The starting design is a 77-residue minibinder against a LytR C-terminal domain-containing protein from an Acidimicrobiaceae bacterium.

Target sequence: MRVANATTINGLAGKVTDFLAGKGYDVVAPVNANSYLSATTIYYAPGFLYSADSLAEDLALSPASVAPYSSSVPLNLPEEDITVLAGPDLSILANG

Starting design: MTKEELEKILSPEFLAEVRRLAKEKYGLSEEKIDRATALQVEALKAGKYAKNAVPKPLTPERLARLDDLWVRFVAAQ

The predicted pose of the binder on its target:
């Protein structure tokens, strides 16, 4: 999976990546998102719905944060099983 | 996710509930529901569920979340 920083908070995606790796997730190098979000969205490919639900729980996010990949909302990012667009609701992880 | 959890979510009972909700909440055709469900089922049977599968208890609350998420997956296809 990959974390993309959808905020102006420097290093947020790296902190989220480190946190998820500590939970046992296989997380690749983080990137910057193409736009800013007001809240985190977790995109998943077919077969990864259950991992996305577990991921939202580990991040203390609402189930509403989880969505399937959609051609109507292109991310312009390399293909992954799961992409976390990290919003400011995850800013607490940057304070570590 | 465990093999037991996988068997639960691939069960006829669970998939029938997903179909019922997809029709009731989104008015989706049976053809769209079947095609979208097949995408998820084929990916799960191919063992994709094992990647990034951090174990969580399969509580009634989690089953309800998974029903809703599955229905939203179908609706987005």
């Amino acid at each position: 999976m990959r974390v993309a920083n959808a905020t102006t908070i420097n290093g947020l995606a790296g902190k989220v990546t480190d946190f998820l790796a500590g939970k046992g997730y296989d997380v690749v190098a983080p990137v910057n998102a193409n736009s800013y979000l007001s809240a985190t969205t977790i995109y998943y490919a077919p077969g990864f719905l259950y991992s996305a639900d577990s991921l939202a729980e580990d991040l203390a996010l609402s189930p509403a944060s989880v969505a399937p990949y959609s051609s109507s909302v292109p991310l312009n990012l390399p293909e992954e099983d799961i992409t976390v667009l990290a919003g400011p609701d995850l800013s607490i992880l940057a304070n570590g | 996710m465990t093999k037991e959890e996988l068997e639960k979510i691939l069960s006829p009972e669970f998939l029938a509930e997903v179909r019922r909700l997809a029709k009731e909440k989104y008015g989706l055709s049976e053809e769209k529901i079947d095609r979208a469900t097949a995408l998820q089922v084929e990916a799960l049977k191919a063992g994709k569920y094992a990647k990034n599968a951090v174990p969580k208890p399969l509580t009634p609350e989690r089953l309800a979340r998974l029903d809703d998420l599955w229905v939203r997956f179908v609706a987005a296809q």

The binder's third helix lies against the target's P46–G47 loop, and the loop after that helix reaches target G24–D26 and D81. The fourth helix brings arginines to the target's acidic D53 and E57, and hydrophobic side chains to its Y44, L49, Y50 and P68. All structures and binding effects here are predictions from modelled interfaces, not measurements.

E5N, in the binder's first helix, gives a predicted gain. The glutamate has no steady contact, whereas the shorter, neutral asparagine hydrogen-bonds to target Y50. Binder K51 also picks up a salt bridge with target E80, so the benefit may not all be local. This design becomes the parent sequence, on which further changes are made.

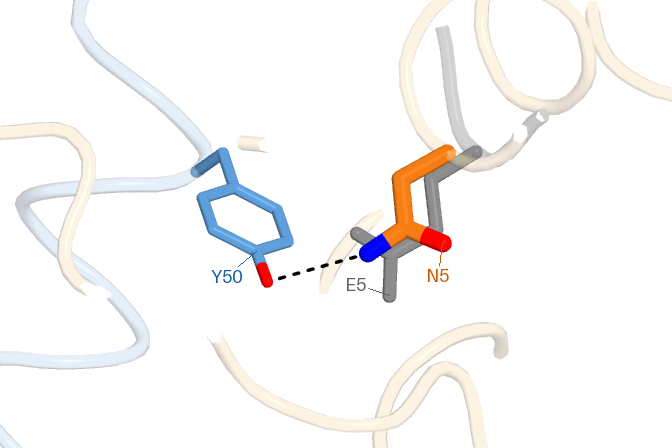
E5N beside target Y50, with the old side chain in gray, the new one in orange and the target in blue. In every panel, a dashed line is a polar contact in that particular model; only those that persist from model to model count as bonds in the text.

With L39I, in the third helix, predicted binding is stronger. Leucine only grazes target P46, while isoleucine packs against it, probably because branching nearer the backbone puts nonpolar surface beside the proline ring. The parent sequence now carries E5N+L39I.

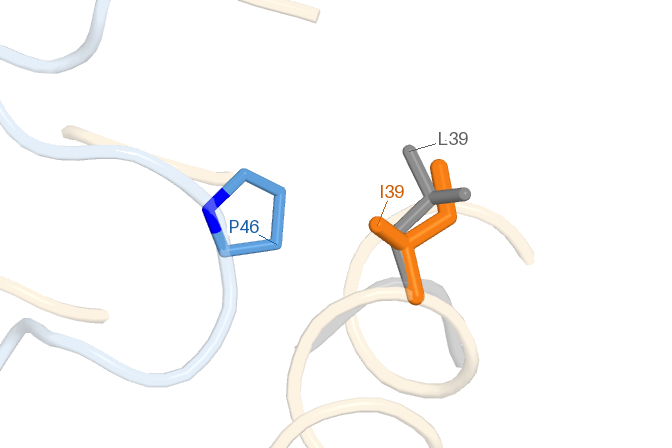
L39I and target P46.

L66K scores far below the parent sequence. This fourth-helix leucine rests on target L49, Y50 and D53, and lysine keeps only Y50. It forms no salt bridge with D53, which suggests that nonpolar packing matters more here than charge.

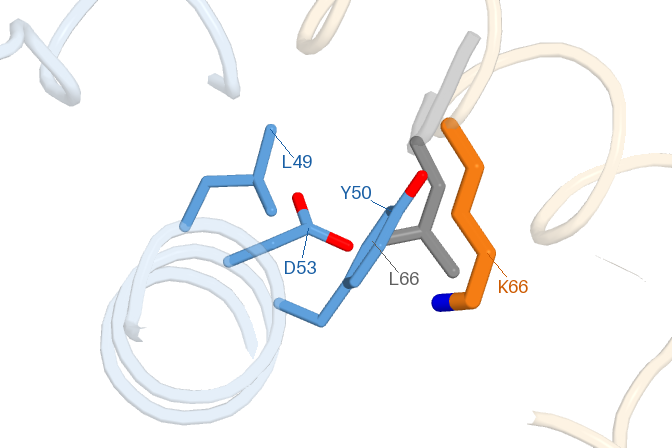
L66K with target L49, Y50 and D53.

K56A, in the binder's loop, brings a large predicted loss. The backbone hydrogen bond to target Y50 survives, but alanine cannot replace the lysine's packing on target S54 or its salt bridge with D58. Both length and charge seem useful along this acidic helix.

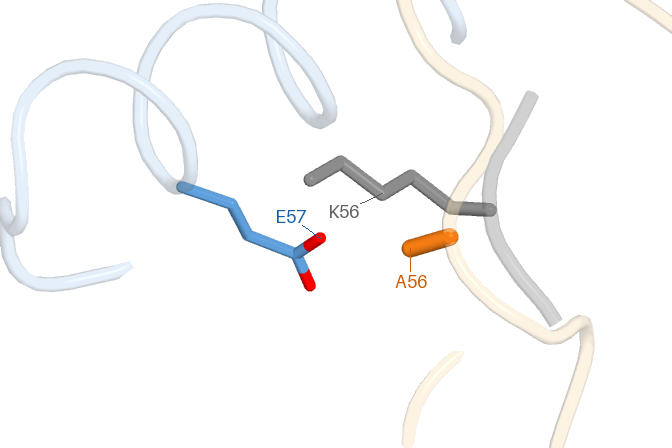
K56A near target E57, with the old binder laid onto the new pose.

F73Q is computed to be strongly unfavorable. The fourth-helix phenylalanine packs against target Y44, P46 and P68, and glutamine loses P46. A flexible polar chain is probably a poor substitute for a flat ring among tyrosine and proline side chains.

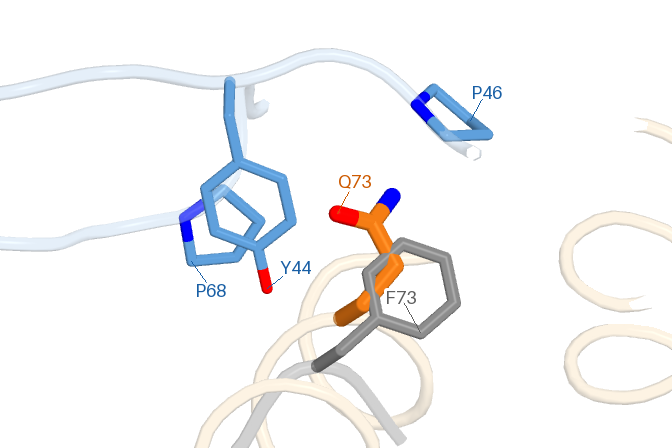
F73Q among target Y44, P46 and P68.

The L44I design is expected to be a much weaker binder. Either side chain packs on target G47 from the third helix, so the local contacts do not explain the drop. Farther away, binder R62 trades its salt bridge with target E57 for hydrogen bonds, perhaps reflecting a shift in how the binder sits.

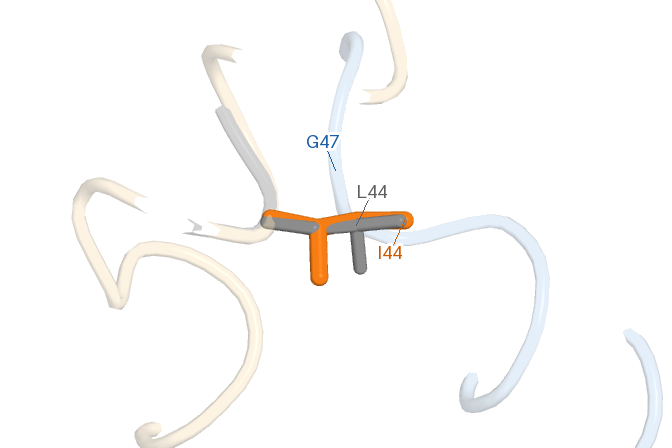
L44I against target G47.

R72F scores far below the parent sequence, and the model cannot place this design on the target with confidence. The arginine, in the fourth helix, hydrogen-bonds to the backbone of target P63 and V66. Phenylalanine has no side-chain donor to do so, a plausible cause, although its own contacts remain unknown.

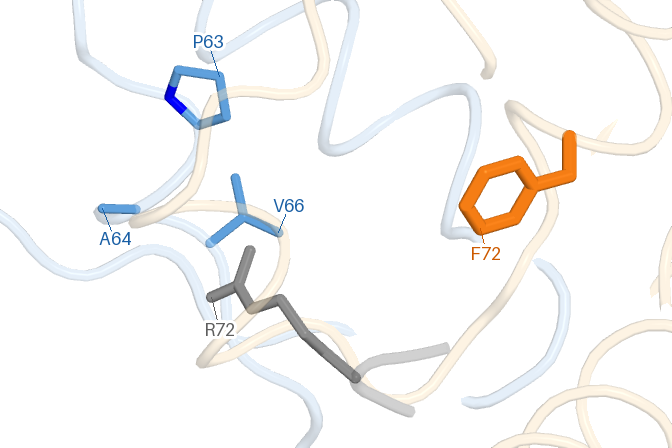
R72F near target P63, A64 and V66, with the variant laid onto the earlier design's pose.

Predicted binding is much weaker with L66N. Like lysine, asparagine stays on target Y50 but gives up the leucine's packing on L49 and D53. Since a charged and a neutral polar residue lose the same contacts, the site appears to need leucine's hydrophobic bulk.

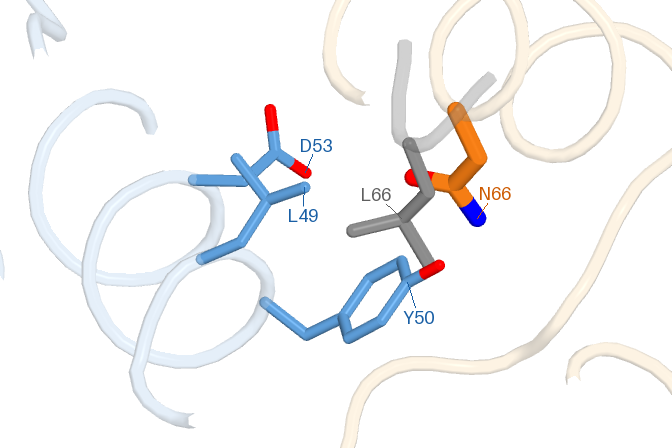
L66N with target L49, Y50 and D53.

A43L produces a large predicted loss. Alanine in the third helix sits on target P46, and leucine extends that contact to G47. However, binder I39 comes off P46, V54 off target G24, and L66 off target L49. The extra bulk may wedge the surfaces apart where they already fit closely.

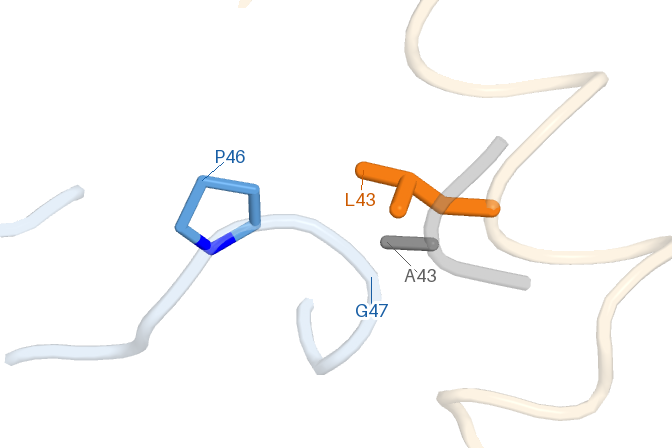
A43L beside target P46 and G47.

R62E is computed to be highly unfavorable. From the fourth helix, arginine forms salt bridges with target D53 and E57, while glutamate finds no lasting partner. Reversing the charge presumably turns attraction to this acidic patch into repulsion.

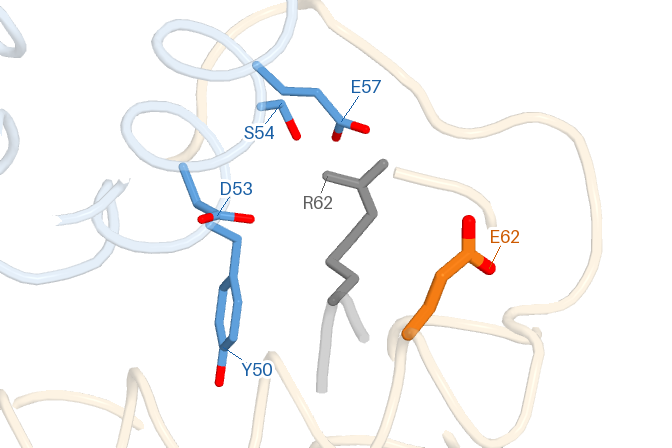
R62E facing target Y50, D53, S54 and E57.

V54I leaves predicted binding about the same. Both residues pack on target G24 and Y25 from the binder's loop, so the added carbon seems to fit without finding anything new. The parent sequence keeps valine.

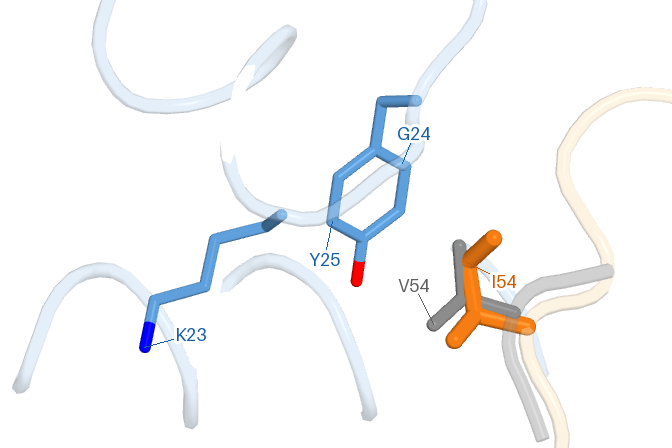
V54I alongside target K23, G24 and Y25.

For K51Q, the predicted loss is large. The loop lysine packs on target D26 and forms a salt bridge with E80, whereas glutamine holds no stable contact. Hydrogen-bonding ability alone is apparently no replacement for a long, positive side chain among these carboxylates.

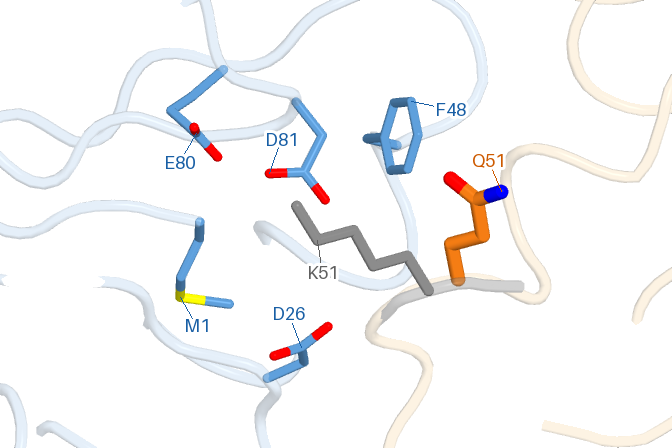
K51Q with target M1, D26, F48, E80 and D81.

N52Y scores below the parent sequence. This loop asparagine packs on target M1, Y25 and D26, and hydrogen-bonds to D81 and the backbone of D26, while its own backbone bonds to target S51. Tyrosine keeps the D81 bond, adds one to the target M1 backbone, and spreads onto F48, S51 and I82. Yet the bonds to D26 and S51 disappear, and binder K51 moves from target E80 to D81. The wider footprint seems not to repay the disturbed polar network.

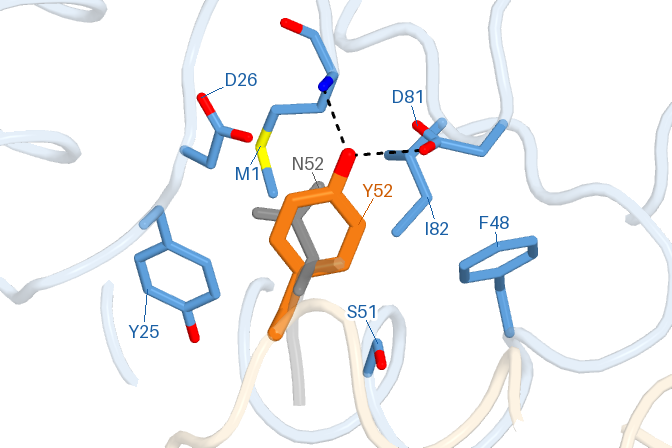
N52Y among target M1, Y25, D26, F48, S51, D81 and I82.

F73D is expected to make a far weaker binder. Aspartate touches and hydrogen-bonds to target Y44 but leaves both P46 and P68, which phenylalanine covers. Taken with F73Q, this suggests that the site rewards a broad nonpolar face more than a polar bond.

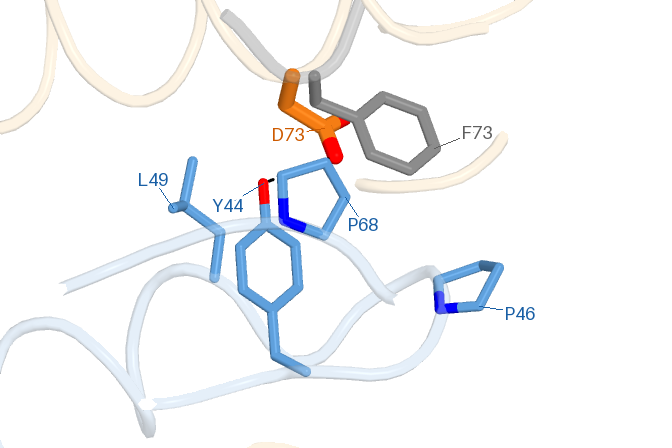
F73D with target Y44, P46, L49 and P68.

R62Q also makes predicted binding much weaker. Glutamine hydrogen-bonds to target D53 and S54 in place of the arginine's salt bridges with D53 and E57. There is no added negative charge this time, so repulsion cannot be the whole story at this position, and the positive charge itself probably matters.

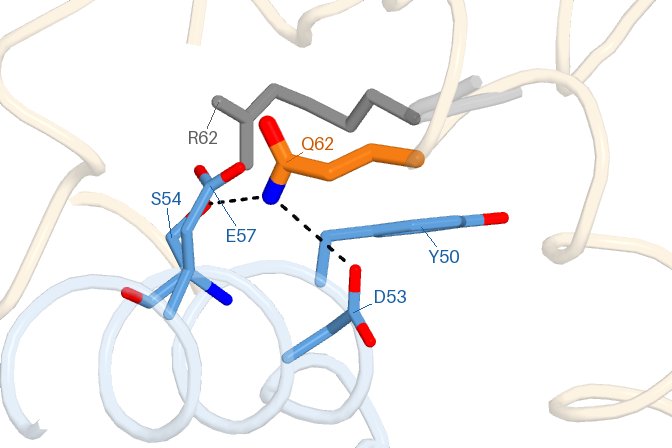
R62Q facing target Y50, D53, S54 and E57.

A53L is computed to be unfavorable. The loop alanine hardly meets target S51, and leucine reaches over to pack on Y50. Meanwhile, binder K51 loses its packing on target D26, and N52 its packing on Y25. The larger residue may gain its contact by displacing its neighbors.

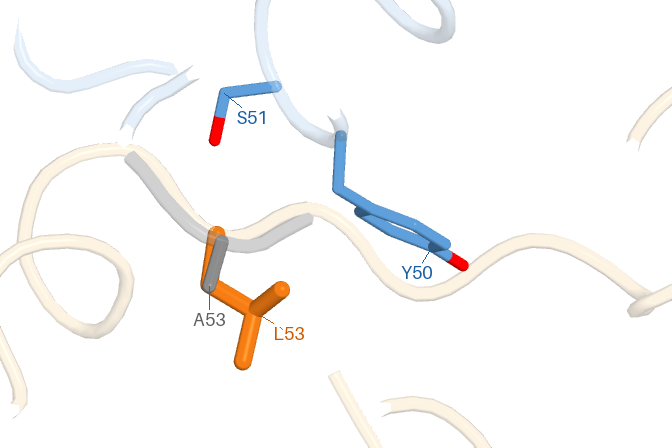
A53L near target Y50 and S51.

With R62D, the design falls far below the parent sequence in score. Aspartate puts a negative charge close to target D53 and E57, the arginine's former partners, and binder K56 loses its salt bridge with target D58. Glutamate, glutamine and aspartate together point to a need for a long cation here.

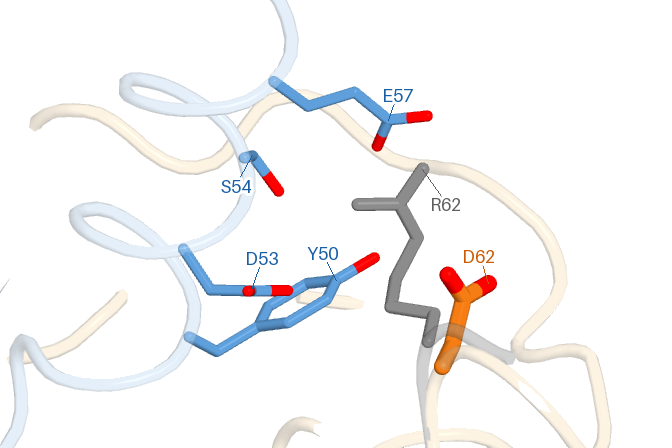
R62D facing target Y50, D53, S54 and E57.

W70V gives a large predicted loss. Both tryptophan and valine pack on target L49 from the fourth helix, so the contacts say little about why. The large ring may bury more surface or support the binder's own fold.

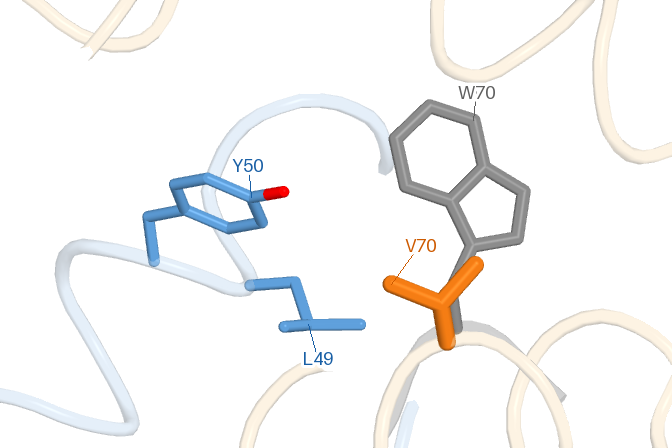
W70V beside target L49 and Y50.

A76Q, near the binder's C-terminus, scores about level with the parent sequence and is not kept. Glutamine packs on target P68, which alanine only brushes, but this peripheral contact appears to add little. Binder K51 loses its packing on target D26 here too, so that loss alone is unlikely to explain the drops in other designs.

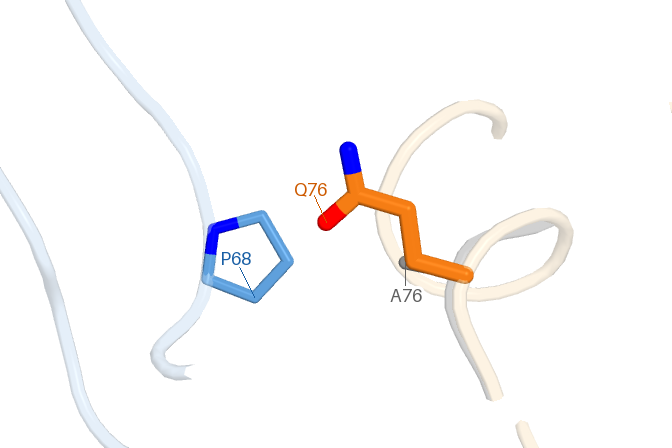
A76Q next to target P68.

The best design overall is E5N+L39I. It has a confidently modelled interface and is expected to be a much stronger binder than the starting design.

Final design: MTKENLEKILSPEFLAEVRRLAKEKYGLSEEKIDRATAIQVEALKAGKYAKNAVPKPLTPERLARLDDLWVRFVAAQ

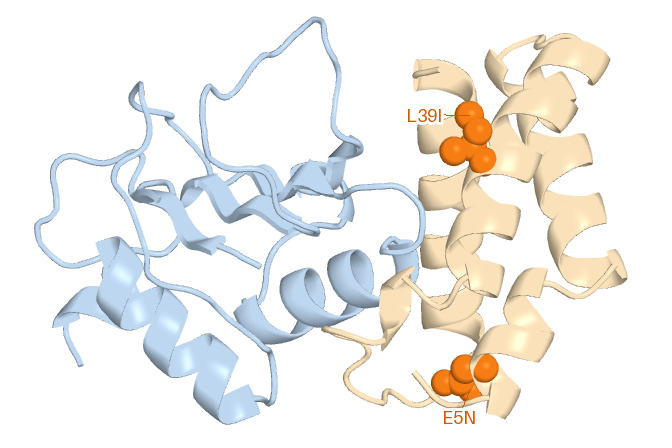
The final complex, with the target in pale blue, the binder in pale orange and the changed side chains at positions 5 and 39 as orange spheres.

Against this target, the predictions favor long, positive side chains opposite the acidic residues: binder R62 at target D53 and E57, K56 at D58, and K51 at E80. They also favor hydrophobic cover, with binder F73 over target Y44, P46 and P68, L66 on L49 and Y50, and the bulky W70 on L49. Hydrogen bonds come from binder R72 to the target backbone at P63 and V66, from the compact N52 to D26 and D81, and from N5 to Y50. Binder Q40, R65 and L69 also sit in the interface, but their importance is untested.

Around target P46 and G47, the predictions favor an exact fit, with isoleucine at binder position 39, alanine at 43 and leucine at 44. Positions 54 and 76 tolerate the modest enlargements tried, with no predicted gain. The changes to avoid are removing or reversing the positive charges, placing polar residues at 66 or 73, shrinking W70, giving up the donors of R72, and adding bulk at 43, 52 or 53, even where it creates new contacts.